User: The target is a RimI-like ribosomal protein S18 acetylase from Mucilaginibacter, with this sequence: MTGLHIREFKEDDSHVLRDIYLISRTQTFTWFDTSEYKVDDFDKDTQGEHILVADYDGAVIGFISCWLPDNFIHHLFVHPAYVQQGVGKVLLNAAIATLHRPVTLKCLIHNENAVAFYRSQGWQIVERGQGKSGDYYLMDLL

The starting design is a 74-residue minibinder: MKSLAERLIEIAEENGIEIPGDIDAESEEDAEEIAEKLKEIFEKAGLDVELKKDEYIILIKSNGEIVYFPLKLK

In silico complex, binder last:
Amino acid sequence: MTGLHIREFKEDDSHVLRDIYLISRTQTFTWFDTSEYKVDDFDKDTQGEHILVADYDGAVIGFISCWLPDNFIHHLFVHPAYVQQGVGKVLLNAAIATLHRPVTLKCLIHNENAVAFYRSQGWQIVERGQGKSGDYYLMDLL
Amino acid sequence: MKSLAERLIEIAEENGIEIPGDIDAESEEDAEEIAEKLKEIFEKAGLDVELKKDEYIILIKSNGEIVYFPLKLK
């Protein structure tokens, strides 16, 4: 995708990331009631995390949020208009280049597209767990 | 003021290299040569850069700012 680079989050990005986080989760989590999701969930859910953004010709179209102490990827979202164009892969690769291996993440089991994506990128399922938003796979990249 | 990304893109274009997204490497050796050329170009332009390459990304750090450009292997 020509014109795409990844950079560090800036406070001025917050408004667009709040929108991406809300819209993407609402459209992705079709097995779950998302009617109570709020715009400011982004700020709470990423507090203290290291955030990289996808910049497409000056427009922010996605982000990845990492909890650095554990080399853990917490969130990866791409604006619905830009999905399936390689943006998620570039965000993921940028985070991996920043983190130390092994890198881990949790992916909701019902999010079949995301599970397939991570497996296509070499991530392995380590175990299952239960969370507030449903059952998840713990996955790692060695 | 221009961001690090804007400066890097502009300098690369002036030297015949289009970033981001259009760097197509034929092999790992080719990708390493491209990365070495970019570092040399940026240093000649006066940037103090640290450049790291892996299979899919080129990471460039300068003065505490970090930018990532996608790298494609054919």

Where does it sit?

Model: Every structure and outcome here is a computational prediction, not an assay result. The binder's fourth strand pairs with the target's N-terminal strand at Ile6, while its side chains reach target Leu52 and a helical face spanning Val90 to Thr98.

User: Binder Ala5, in the first helix, rests against target His5, while Lys72 in the fourth strand has no lasting contact. Should p.Ala5Leu + p.Lys72Glu bind worse than the start?

Model: Yes, it is predicted to bind far worse, with no reliable placement on the target. Leucine may crowd His5, but the charge reversal could also matter.

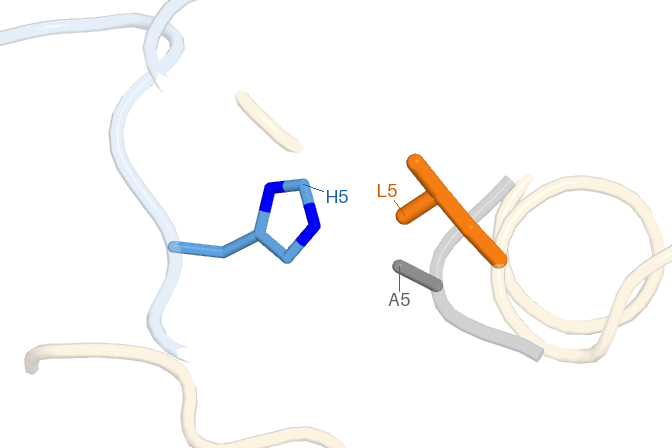
Binder p.Ala5Leu beside target His5, with the old side chain gray, the new one orange and the target's residues blue. The close-ups each come from a single predicted structure, whose polar contacts are dashed; some don't hold up in repeat predictions, and the text doesn't count them.

User: Binder loop residue Gly64 grazes target Glu8, and fourth-strand Pro70 sits against target Val90. Does p.Gly64Tyr + p.Pro70Trp make a stronger partner?

Model: No, a far weaker one is predicted, and its position is uncertain. Either large ring might be hard to fit, and replacing glycine or proline changes backbone preferences.

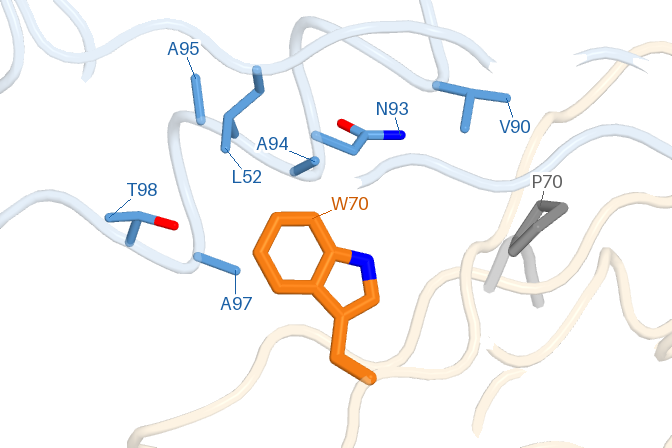
Binder p.Pro70Trp overlaid on the earlier pose, near target Val90, Asn93 and Ala94.

User: Binder Leu59, in the third strand, brushes target Ala97, and Ile66, in the fourth, skims target Ile6, Arg7 and Glu8. Will p.Leu59Glu + p.Ile66Val engage the target more strongly?

Model: No, far less strongly in the prediction, which finds no convincing complex. Glutamate may put a charge where the binder's sheet needs nonpolar packing, though valine's part cannot be separated.

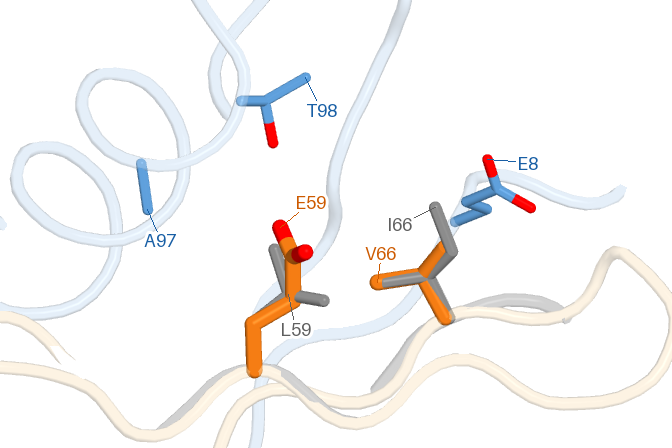
Binder p.Leu59Glu + p.Ile66Val overlaid on the earlier pose, with target Glu8, Ala97 and Thr98.

User: Binder Phe69, in the fourth strand, lies against target His5. Does p.Phe69Tyr help or hurt?

Model: It hurts predicted binding and leaves the placement unsure. Tyrosine adds only a hydroxyl, so this spot may lack room or a hydrogen-bond partner for it.

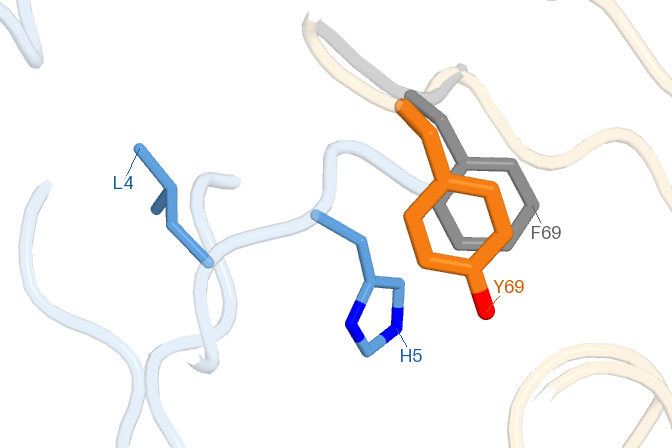
Binder p.Phe69Tyr with target Leu4 and His5.

User: Binder loop residue Glu55 has no stable contact. Fourth-strand Tyr68 pairs backbones with target Ile6, nestles against Ile6, Leu52 and Ala94, and hydrogen-bonds to Thr98. Is p.Glu55Lys + p.Tyr68Phe a gain-of-binding variant?

Model: Yes, it gains predicted binding and becomes the best design so far, so both mutations carry forward. Phe68 keeps the pairing and packing, and now meets Thr98 through packing too. This largely nonpolar patch may prefer a plain ring, although Lys55, still without a stable contact, could contribute through charge.

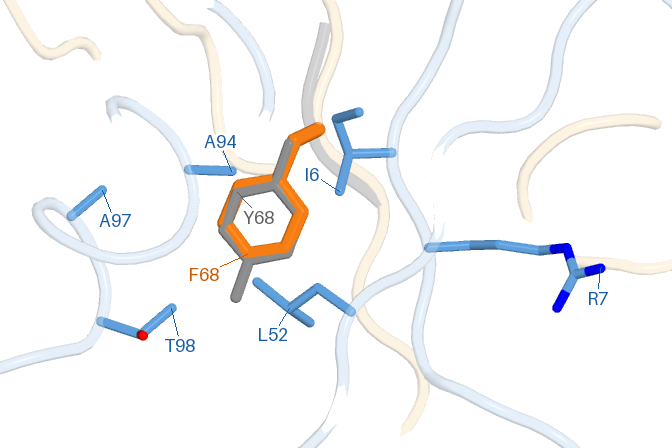
Binder p.Tyr68Phe among target Ile6, Leu52, Ala94 and Thr98.

User: Binder Phe69 still leans on target His5. Should p.Phe69Leu bind worse than the best design so far?

Model: Yes, far worse by prediction, with no dependable docking. Leucine is also hydrophobic, which suggests that the flat ring's shape matters against histidine.

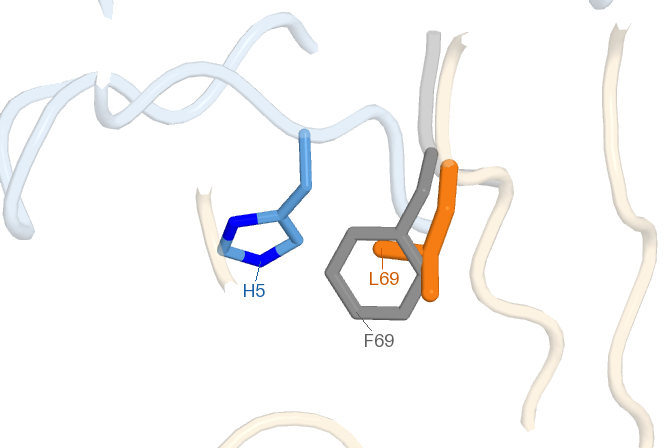
Binder p.Phe69Leu beside target His5.

User: Binder Ile66 now rests on target Glu8, and Phe68 covers target Ile6, Leu52, Ala94 and Thr98. Does p.Ile66Leu + p.Phe68Lys give a stronger partner?

Model: No, a far weaker one is expected, without a credible bound position. Burying lysine's charge in that patch is a plausible cause, though the mutations come together.

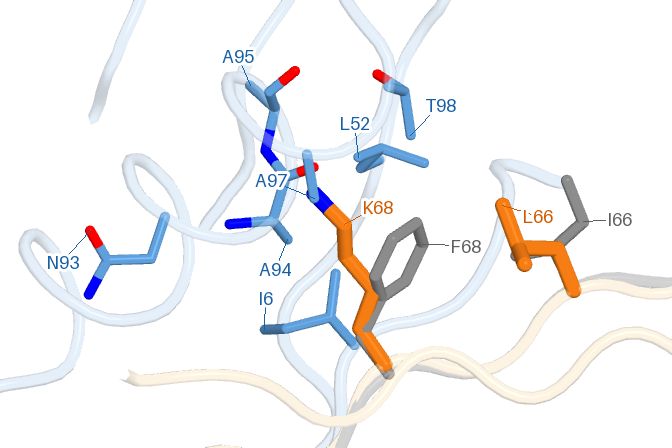
Binder p.Ile66Leu + p.Phe68Lys overlaid on the earlier pose, with target Ile6, Leu52 and Ala94.

User: Binder Ile57, in the third strand, shares target Ala94 with Phe68. Will p.Ile57Asp + p.Phe68Gly let the binder engage more strongly?

Model: No, modelled binding is far weaker, and no clear arrangement emerges. Glycine removes the ring and aspartate brings charge, probably dismantling the nonpolar surface facing the target helix. Both are also poor strand formers.

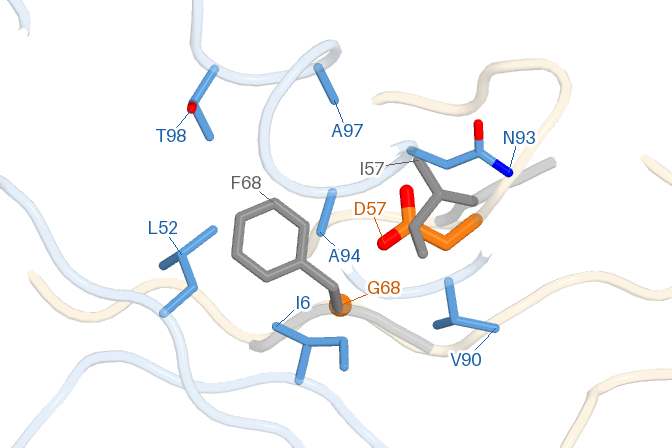
Binder p.Ile57Asp + p.Phe68Gly overlaid on the earlier pose, with target Ile6, Leu52 and Ala94.

User: Binder Lys52, in the second strand, hydrogen-bonds to the backbone of target Ala97, while Pro70 meets target Val90. Does p.Lys52Met + p.Pro70Leu help or hurt?

Model: It hurts predicted binding greatly, leaving no trustworthy pose. Methionine's side chain cannot donate that hydrogen bond, and leucine lacks proline's rigidity. Either loss could be responsible.

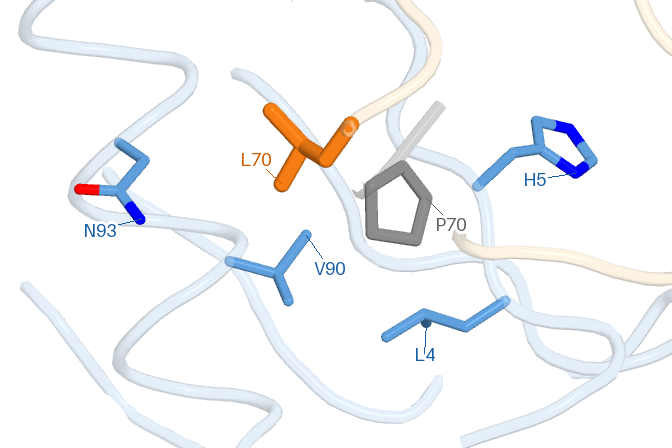
Binder p.Pro70Leu overlaid on the earlier pose, near target Leu4, Val90 and Asn93.

User: Binder Leu59 lightly touches target Ala97 and Thr98, and Phe69 contacts target His5. Does p.Leu59Trp + p.Phe69Leu count as a gain of binding?

Model: No, it loses predicted binding. Trp59 has no steady contact, Leu69 only grazes His5, and binder Phe68 leaves Thr98, although binder Asp54 gains Ala97 and Ile57 gains target Asn93. Losing the ring at 69 probably costs again. The contacts do not clearly explain why the drop is smaller than with p.Phe69Leu alone.

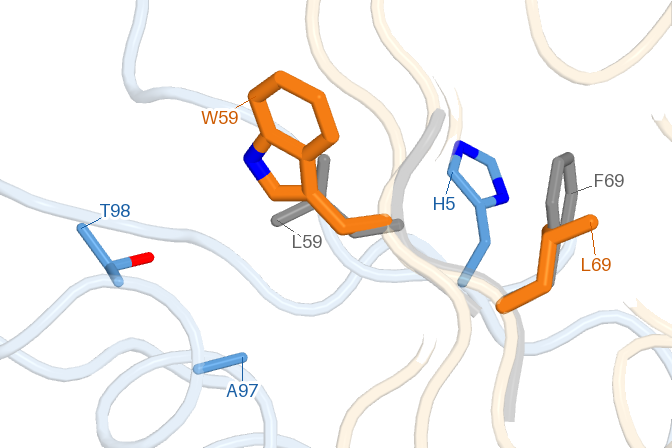
Binder p.Leu59Trp + p.Phe69Leu with target His5, Ala97 and Thr98.

User: Binder Ala5 touches target His5, and Phe68 fills the patch around target Leu52. Should p.Ala5Lys + p.Phe68Leu bind worse?

Model: Yes, it is computed to bind far worse, with its placement unresolved. Leucine may underfill the patch, or lysine may be too long beside His5.

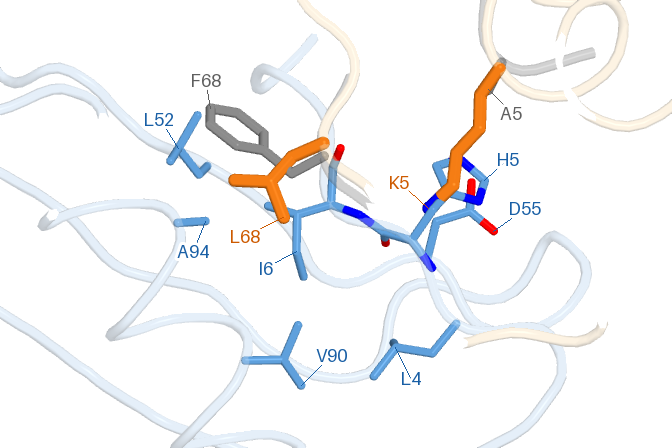
Binder p.Ala5Lys + p.Phe68Leu overlaid on the earlier pose, with target His5, Ile6 and Leu52.

User: Binder Gly64 still skims target Glu8, and Pro70 meets target Val90. With Lys55 and Phe68 present, does p.Gly64Tyr + p.Pro70Trp make a stronger partner?

Model: No, again a far weaker one is predicted, with no reliable complex. The same problems of bulk or backbone shape presumably persist.

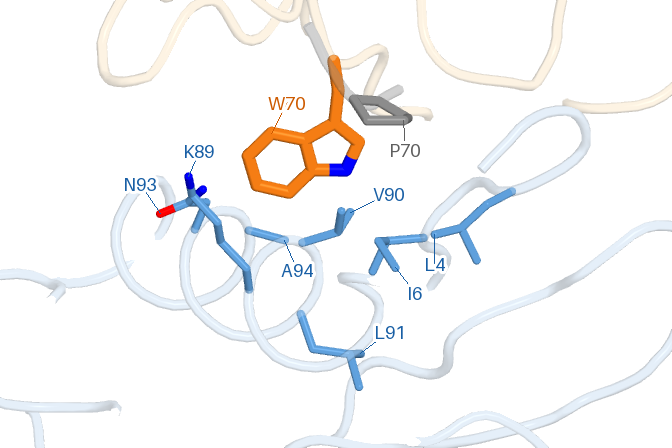
Binder p.Pro70Trp overlaid on the earlier pose, near target Leu4, Ile6 and Val90.

User: Binder loop residue Tyr56 lies on target Asn93, along the helix from Pro70's partner Val90. Will p.Tyr56Gln + p.Pro70Ile engage more strongly?

Model: No, far less strongly by prediction, and the docking is uncertain. Two contacts with the helix change together, so either might be at fault.

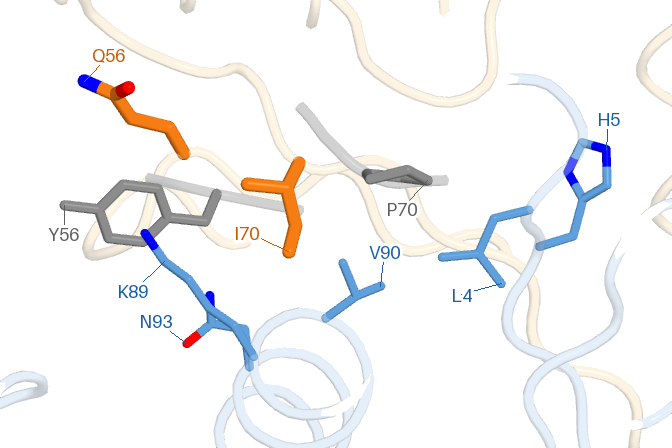
Binder p.Tyr56Gln + p.Pro70Ile with target Val90 and Asn93.

User: Does p.Pro70Ile alone, at that Val90 contact, help or hurt?

Model: It hurts predicted binding severely, again without a settled pose. Replacing proline is therefore enough, probably because its compact ring fits against Val90 while constraining the binder's backbone.

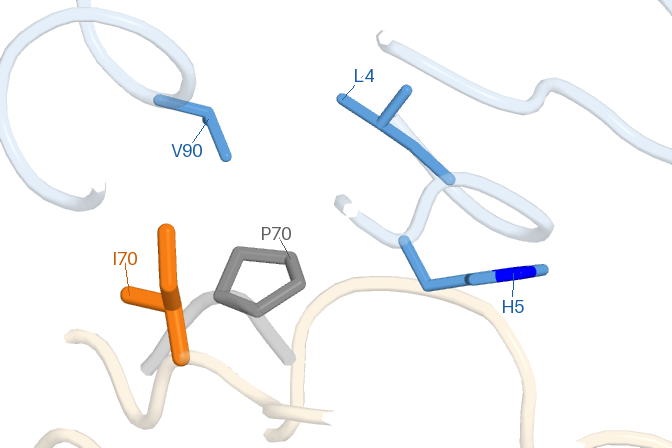
Binder p.Pro70Ile overlaid on the earlier pose, with target Leu4, His5 and Val90.

User: Binder Leu59 brushes target Ala97 and Thr98, and Ile66 rests on target Glu8. Is p.Leu59Met + p.Ile66Leu a gain-of-binding variant?

Model: Yes, it gains modelled binding, and both mutations are kept. Met59 touches as lightly as before, while Leu66 retains the packing and adds a hydrogen bond from its backbone to Glu8. Binder Ile57 gains target Asn93, and binder Val67 loses target His5. Better seating of the strand may explain the gain, but neither mutation is isolated.

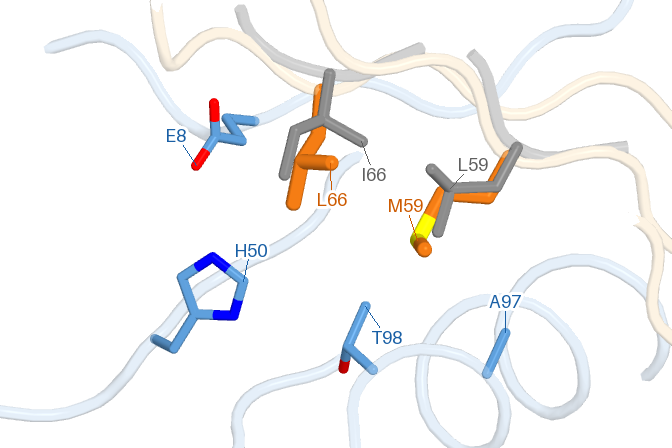
Binder p.Leu59Met + p.Ile66Leu with target Glu8, Ala97 and Thr98.

User: Binder loop residue Asp22 has no lasting contact, and fourth-strand Glu65 just reaches target Glu8. Should p.Asp22Ser + p.Glu65Met bind worse than the best design so far?

Model: Yes, far worse in the prediction. Ser22 remains unengaged, Met65 still grazes Glu8, and binder Pro20 even gains a backbone hydrogen bond with target Gly3. The contacts do not explain this loss.

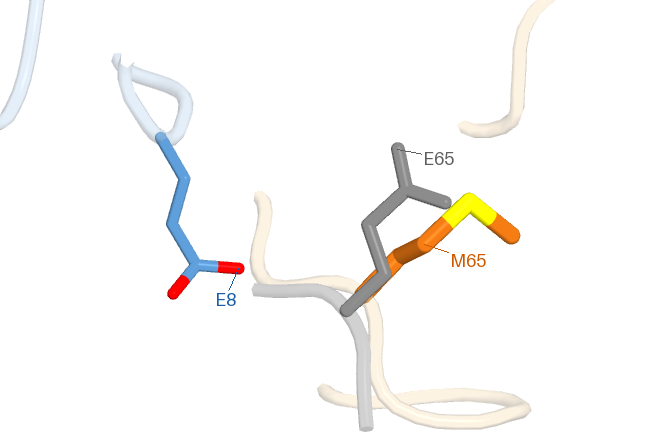
Binder p.Glu65Met beside target Glu8.

User: Binder Pro20, in a loop, sits against target Gly3 and Leu4. Does p.Pro20Arg give a stronger partner?

Model: Yes, a stronger one is predicted, and the mutation carries forward. Arg20 trades that packing for a hydrogen bond between its backbone and Gly3's. The benefit may come from freeing the loop of proline's constraint rather than from arginine's charge.

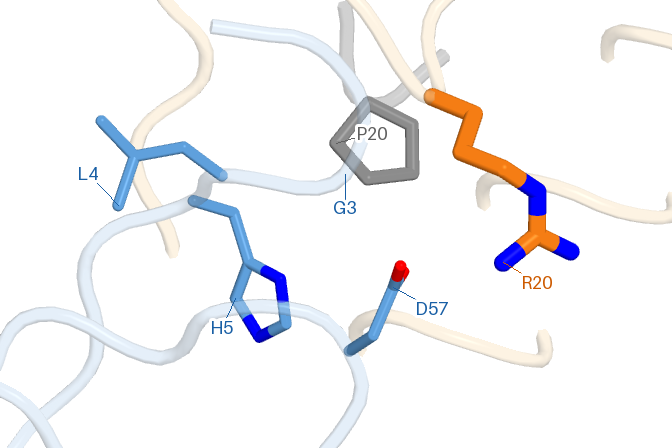
Binder p.Pro20Arg with target Gly3, Leu4, His5 and Asp57.

User: Binder Asp24, in the first strand, has no stable contact, and Tyr56 lies on target Asn93. Will p.Asp24Leu + p.Tyr56Gly engage more strongly?

Model: Yes, more strongly by prediction, so both are kept. Leu24 makes no steady contact and Gly56 only skims Asn93, but binder Asp54 now rests on target Ala97. Glycine may let the loop settle against the helix, though leucine could act through the binder's fold.

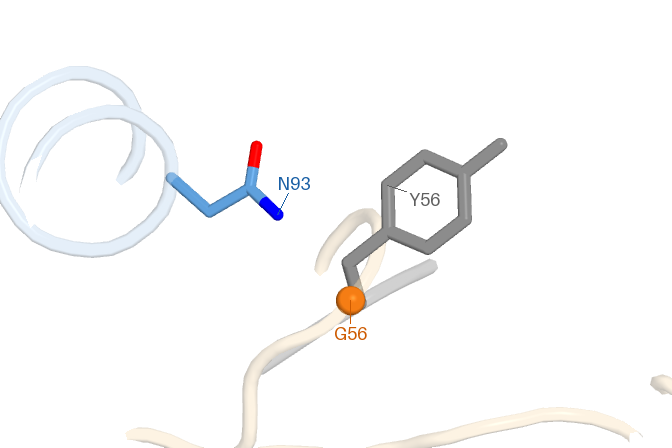
Binder p.Tyr56Gly beside target Asn93.

User: Which design is best overall?

Model: The one carrying p.Pro20Arg + p.Asp24Leu + p.Glu55Lys + p.Tyr56Gly + p.Leu59Met + p.Ile66Leu + p.Tyr68Phe is predicted to bind far better than the start, with a confidently modelled interface. Its sequence is: MKSLAERLIEIAEENGIEIRGDILAESEEDAEEIAEKLKEIFEKAGLDVELKKDKGIIMIKSNGELVFFPLKLK

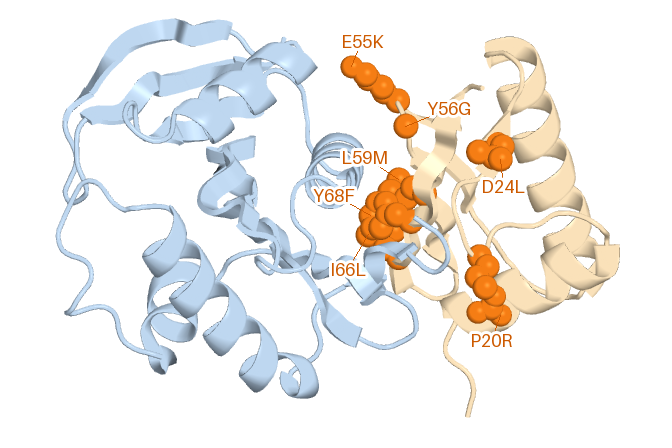
The whole final complex, with the target pale blue, the binder pale orange and side chains that differ from the start as orange spheres.

User: What does this target want from a binder?

Model: The predictions favor a strand paired with target Ile6 and carrying closely fitted nonpolar side chains. Binder position 68 suits phenylalanine against target Ile6, Leu52, Ala94 and Thr98, position 69 phenylalanine against His5, and position 70 proline against Leu4 and Val90. Leucine at 66 extends the interface to target Glu8.

Around that core, the favored design keeps a small Ala5 by target His5 and a hydrophobic Ile57 on target Asn93 and Ala94, with binder Asp54 against Ala97. Hydrogen bonds involving backbone atoms line the edges, joining binder Arg20, Asp22, Lys52 and Lys55 to target Gly3, Met1, Ala97 and Asn93, respectively.

The predictions argue most directly against tyrosine or leucine at binder position 69 and isoleucine at 70. From paired mutations, and so less certainly, they also disfavor other bulky residues at 70, nonaromatic ones at 68, longer ones at 5, acidic ones at 57 or 59, and replacing Asp22 and Glu65 together.